Side-chain changes in a minibinder against Legionella Lspi_0812

The binder covered a surface of the Legionella UPF0235 protein Lspi_0812 made up of an exposed strand edge, one face of a helix and the neighbouring strands and loops. Every structure and binding outcome described here comes from computation rather than experiment.

Target sequence: MPDTINYSISVPKVSYQPWLERFPDYLQLTLRVKPASRVNALFIDNANRLQLTLKAKPQDGKANKMLIVYLAKLLRLTQKQVIITAGLQARDKKVRLLVPGVMQEALVNALYECILIQSP

Starting binder, 88 residues: ENKYEKITFNKGDQEISIVLMLTKDGRVLAIVEDKETGKASAQNLGLLSEKELKRIKKLAKEAKENPEKAEELLKEIERIAEERRKQQ

Backbone model:
Amino acid sequence: MPDTINYSISVPKVSYQPWLERFPDYLQLTLRVKPASRVNALFIDNANRLQLTLKAKPQDGKANKMLIVYLAKLLRLTQKQVIITAGLQARDKKVRLLVPGVMQEALVNALYECILIQSP
Amino acid sequence: ENKYEKITFNKGDQEISIVLMLTKDGRVLAIVEDKETGKASAQNLGLLSEKELKRIKKLAKEAKENPEKAEELLKEIERIAEERRKQQ
């Protein structure tokens, strides 16, 4: 099955950029990563993208490693449950959170509670 | 510090969740999820006027028990988001 996802959403048309999608065995996040930041944090930017700031420098995969460690700890997952599936060398990344469907609602709620309204 | 409100309601056959996050100074972030498709997006509404904030808070409170008010809340979020887009 190709990874192409059929969008059928009732979200407002004005400015929507879905950054979360649920699948049977995982959640998929679309993240914009900002390395070399003062803090690790999630927030929604003025273009309505989910951003992840990371302290790690961008070089040598350090930001990717910190992304995995940070999200796993934040969401109480193992690091093996956090997979970067696209954008390994780009700021725009797709990340899968490997969880069964029955656990997904709790995980989504935990994620929403971690998102800051403003850039830290 | 952020205030968090979650409203889930049915719009026809679709189950919709609205999550409002509000700061002390009146900034509002709305997350809207379509439970059928599993897709969520956000509307960063920025700093609302006192009038807008009062309206949003009232609708959010009423929406917890009244699906028609939850639909009104979604429309108000869309209206504010459209206004913000036109100012950009």

In the starting model, the binder's fourth strand paired with target W19, L20 and R22, while side chains from its sheet covered target I44, Y112 and I117. Each mutant was built on the working design, meaning the best so far, and compared with it.

The first mutant, E33V, came out far behind in the prediction. On the binder's third strand, E33 had formed a salt bridge with target R22 and a hydrogen bond with target Y112. Valine can make neither, which may be why no reliable pose emerged.

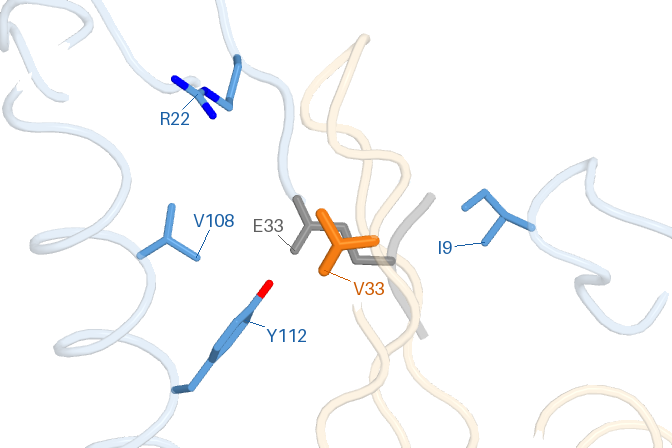
E33V near target R22, V108 and Y112, with the old side chain gray, the new one orange and target residues blue. Throughout, dashed lines are the polar contacts of just the one model drawn; the text counts only contacts that most of the models share.

K39F was predicted to bind far worse. The fourth-strand lysine had rested against target E21, and the mutant could not be placed with confidence. A rigid aromatic ring is probably a poor neighbour for that acidic side chain.

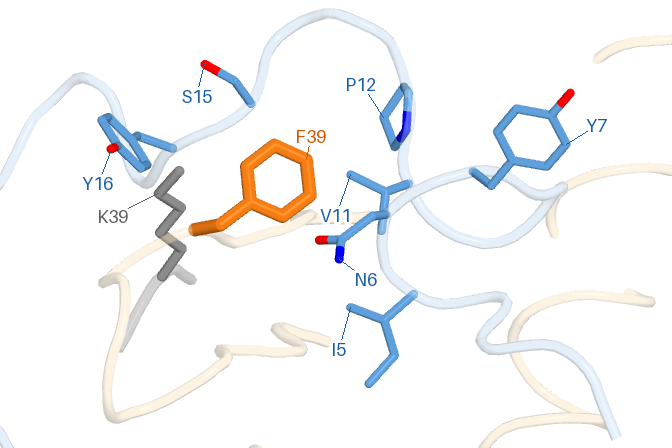
K39F with target residues including Y7, P12 and Y16.

D34R left the prediction about level. Neither residue at this third-strand position held a steady contact with the target, which may explain why reversing the charge mattered little. The starting sequence remained the working design.

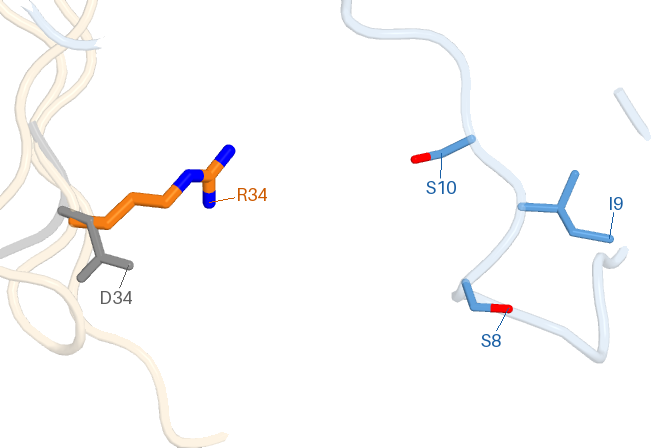
D34R with target S8, I9 and S10.

L22H, on the second strand, came out ahead in the prediction and was kept. Both leucine and histidine only grazed target I117, so direct contact does not explain the gain. Binder Y4 and M21 newly packed against target Y112, suggesting an indirect effect, although some packing on target Y16 and W19 was lost.

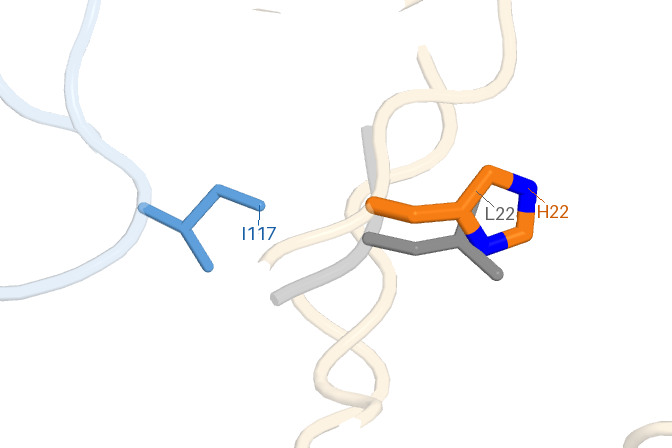
L22H beside target I117.

N2K+V32I was predicted to bind better, and both changes joined the working design. Near the binder's N terminus, N2 had hydrogen-bonded to the backbone of target E113 and I115, whereas K2 leaned on target L116. On the third strand, V32 had touched target V14, but I32 had no lasting partner. These contacts offer no clear reason for the gain, and neither change can take the credit alone.

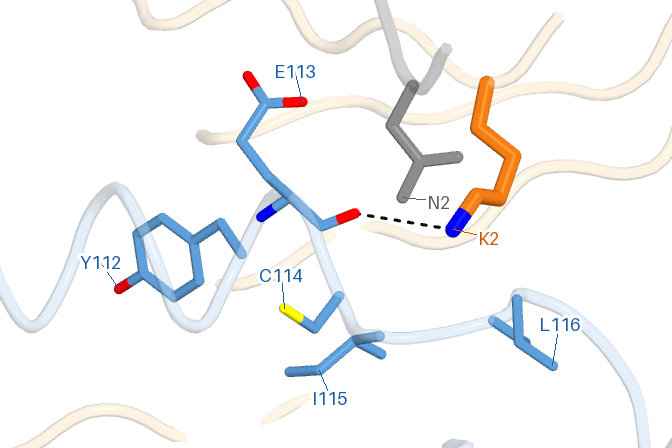
N2K beside target residues Y112 through L116.

With L29N, the design came out behind in the prediction. This third-strand position sat against target I44 and I117 before and after. Placing a polar amide against two isoleucines probably cost more than was repaid by new hydrogen bonds from binder Q43 and N44 to target N48 and N46.

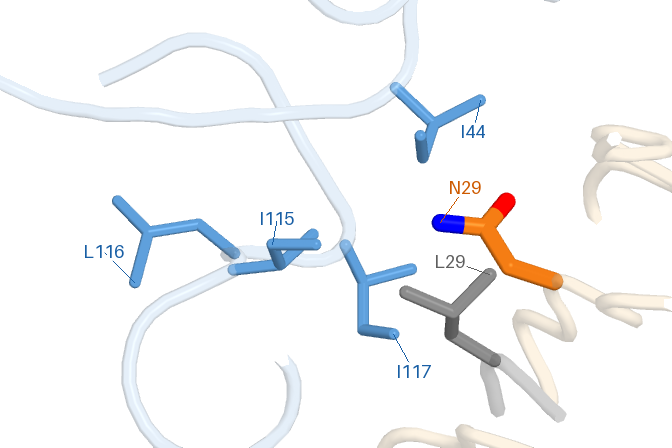
L29N with target I44, I115, L116 and I117.

R27K+G38L was predicted to bind much worse, and the pose shifted. Binder R27, on the third strand, had hydrogen-bonded to target Q118, which lysine only brushed. On the fourth strand, G38 had made a backbone hydrogen bond with target R22, while leucine merely pressed against that residue. Its bulk may have disturbed the strand pairing, but either lost bond could have mattered.

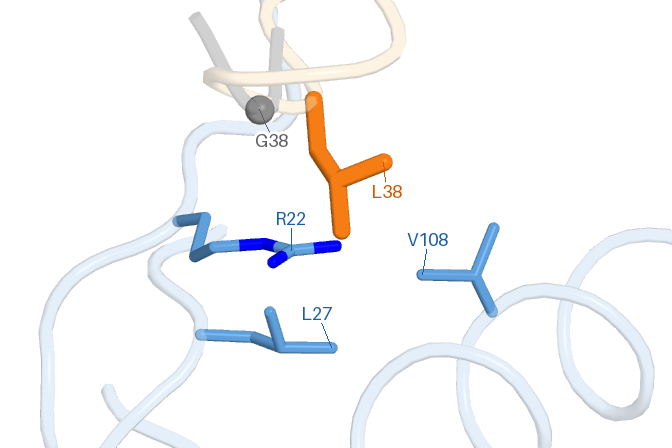
G38L with target R22, L27 and V108.

T23M+K39R fell far behind in the prediction. On the second strand, M23 kept threonine's contact with target I117, and R39 added a salt bridge to target E21 while still lying against it and P18. However, the binder moved, losing the contacts of its Y4 with target Y112 and its M21 with target I117, plus the hydrogen bond to target Q118. The new charge pair apparently could not make up for this.

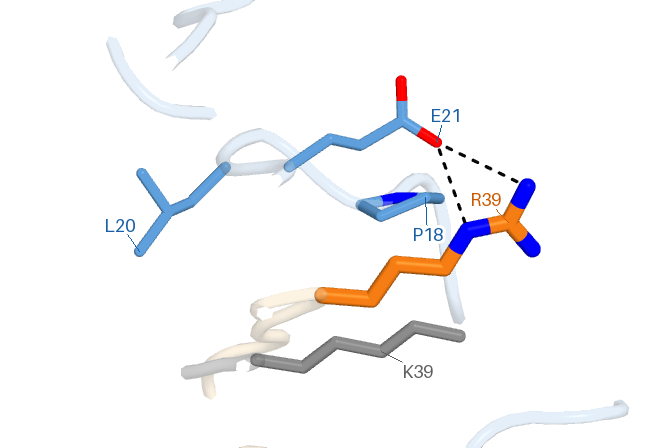
K39R with target P18, L20 and E21.

For K35R+A40G, predicted binding was far worse. In the binder's loop, R35 kept the salt bridge to target E105 and stayed near the like-charged target R22. G40, however, lost alanine's backbone hydrogen bonds to target W19 and L20, and the pose changed. Flexible glycine plausibly loosened the fourth strand, though it was not tested alone.

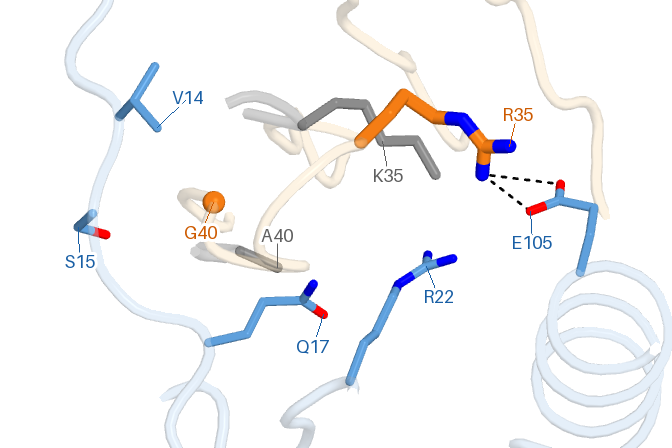
A40G and K35R with target S15, Q17, R22 and E105, the old binder laid onto the new pose.

G38A+A40S came out ahead in the prediction and became the working design. Both positions kept their backbone hydrogen bonds to the target strand, while A38 added packing on target R22 and S40 on target W19. Small side chains seem able to fill space here without prying the strands apart. Binder K35 also lost both its unfavourable approach to target R22 and its salt bridge with target E105.

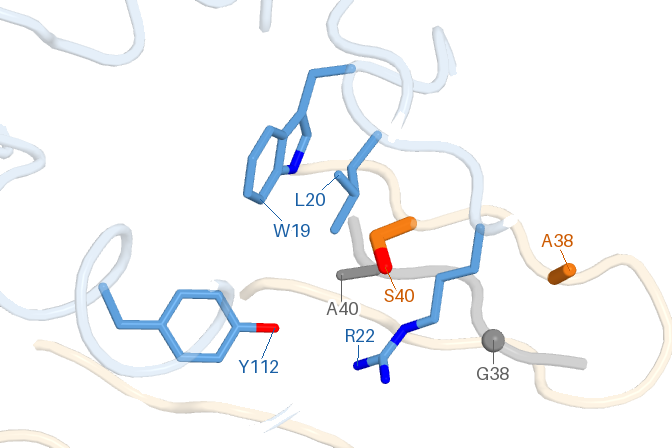
G38A and A40S with target W19, L20, R22 and Y112.

M21F+K39I was predicted to bind far worse. On the second strand, F21 touched target Y112 and I117 just as methionine had. I39 kept target P18 but lost E21, and hydrogen bonds from binder A42 and N44 to target N48 and I117 disappeared. Removing lysine from beside an acid may have hurt, as may the larger ring at position 21.

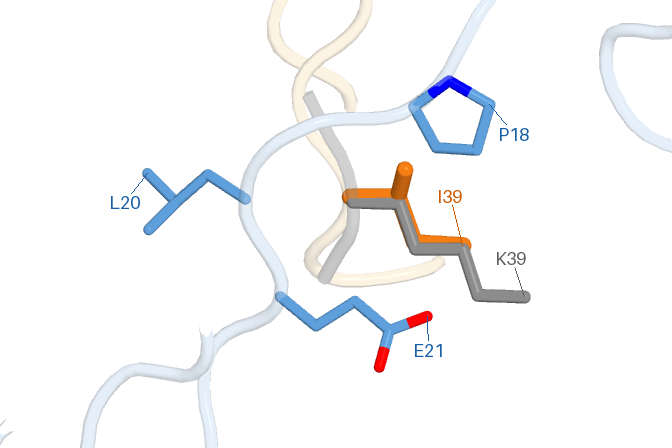
K39I with target P18, L20 and E21.

K2N+V19T ended far behind in the prediction. Binder K2 had no steady contact by this stage, and asparagine regained a hydrogen bond to the backbone of target I115. On the second strand, T19 still lay against target Y112, as valine had, but binder E33 lost its hydrogen bond to that tyrosine.

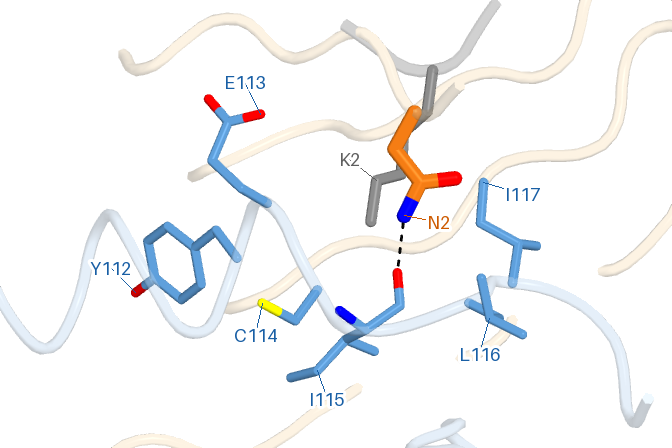
K2N beside target residues Y112 through I117.

V19T alone was also predicted to bind far worse, enough to account for the previous result. Contact with target Y112 remained, but binder E33 again lost its hydrogen bond, and S40 stopped packing on target W19. Threonine is close to valine in shape, so the likely problem was a hydroxyl where the tyrosine ring had met a methyl group.

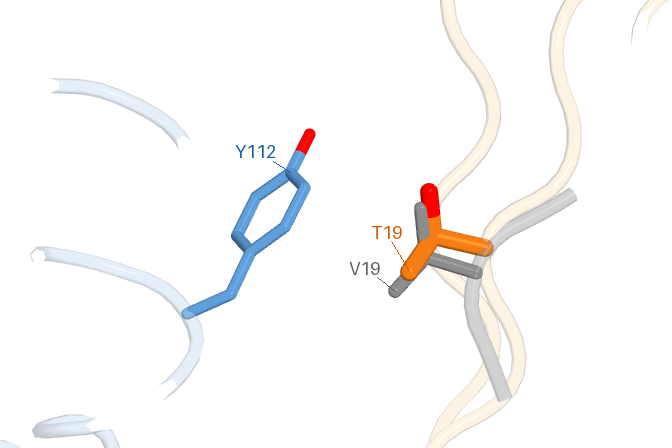
V19T against target Y112.

K2V+E33D came out far behind in the prediction, with no dependable pose. Aspartate keeps the charge but is one carbon shorter, and may not reach target R22 and Y112 as glutamate did. That would agree with E33V, and binder K2 had no regular contact to lose, but the two changes were not separated.

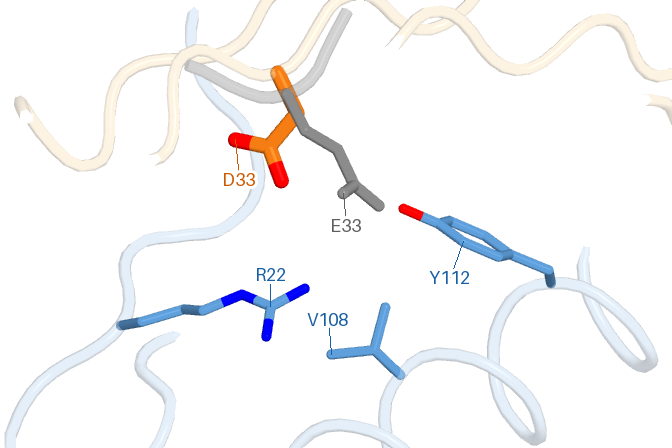
E33D with target R22, V108 and Y112, the mutant laid onto the earlier pose.

The prediction put L29W+I31F far behind, and the binder's placement became uncertain. On the third strand, L29 had covered target I44 and I117, and I31 had covered target W19 and Y112. The aromatic replacements stayed hydrophobic, but one or both were probably too large for this patch.

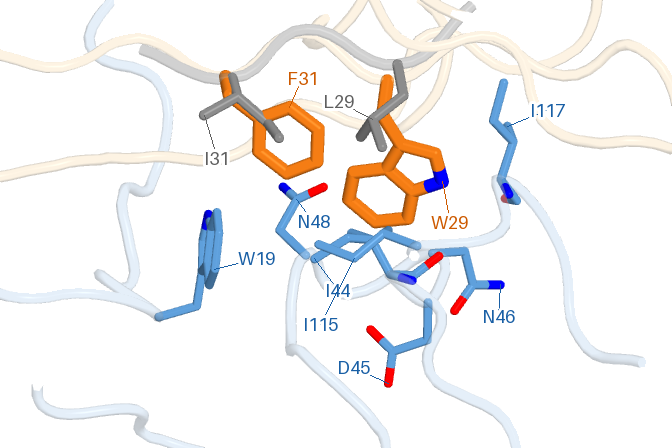
L29W and I31F with target W19, I44 and I117, the mutant laid onto the earlier pose.

S40A roughly tied in the prediction, so serine stayed. Alanine made the same backbone hydrogen bonds and packing with target W19 and L20. The hydroxyl therefore seems dispensable, which points to G38A as the source of that earlier pair's gain.

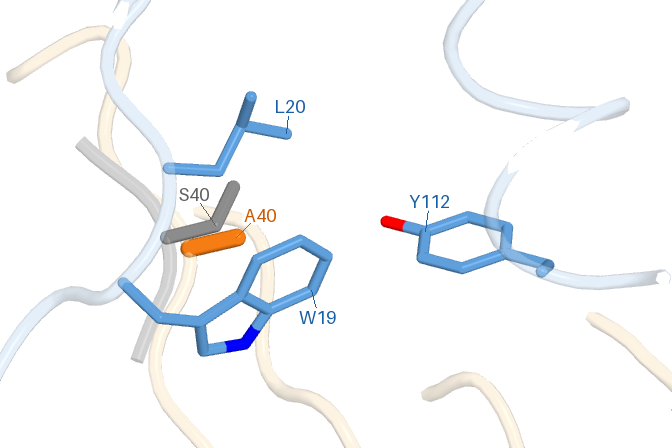
S40A with target W19, L20 and Y112.

K2A+Q43H was predicted to bind much worse. A2 only skimmed target L116, while H43, on the fourth strand, gave up glutamine's packing on target V14 and Y16. The pose shifted, and binder R27 and E33 lost their hydrogen bonds to target Q118 and Y112. Q43H is the likelier cause, though it was not isolated.

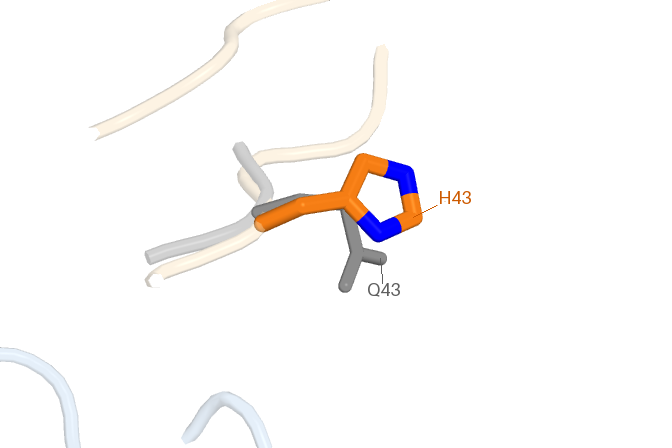
Q43H, the old binder laid onto the new pose, with no target residue near enough to draw.

The best design overall was N2K+L22H+V32I+G38A+A40S. It was predicted to bind far better than the start, with a confidently modelled interface.

Final sequence: EKKYEKITFNKGDQEISIVLMHTKDGRVLAIIEDKETAKSSAQNLGLLSEKELKRIKKLAKEAKENPEKAEELLKEIERIAEERRKQQ

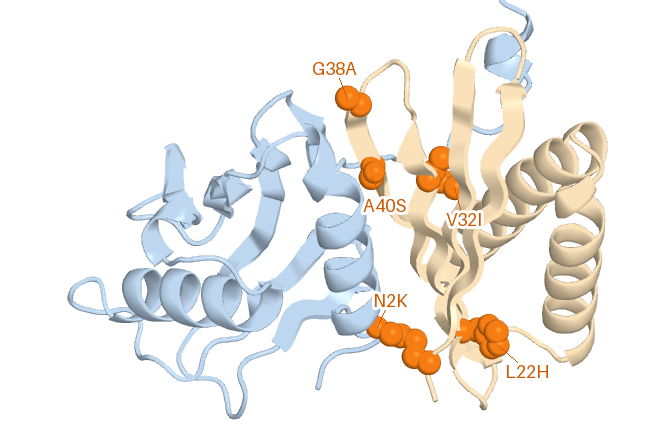
The final complex, with the target pale blue, the binder pale orange and side chains that differ from the start as orange spheres.

For this target, the predictions favor a binder strand whose backbone pairs with target W19, L20 and R22, with alanine at binder position 38 and alanine or serine at 40. Beside it, they favor medium-sized nonpolar residues, binder V19, M21, L29 and I31, over target W19, I44, Y112 and I117. Around that core, the preferred binder residues are E33 reaching target R22 and Y112, K39 beside target E21, R27 at target Q118, and Q43 against target V14 and Y16.

On the binder, the predictions argue against polar replacements at 19 and 29, and against giving up E33 or K39. On the less certain evidence of paired changes, they also disfavor aromatic bulk at 21, 29 and 31, leucine at 38, glycine at 40 and histidine at 43.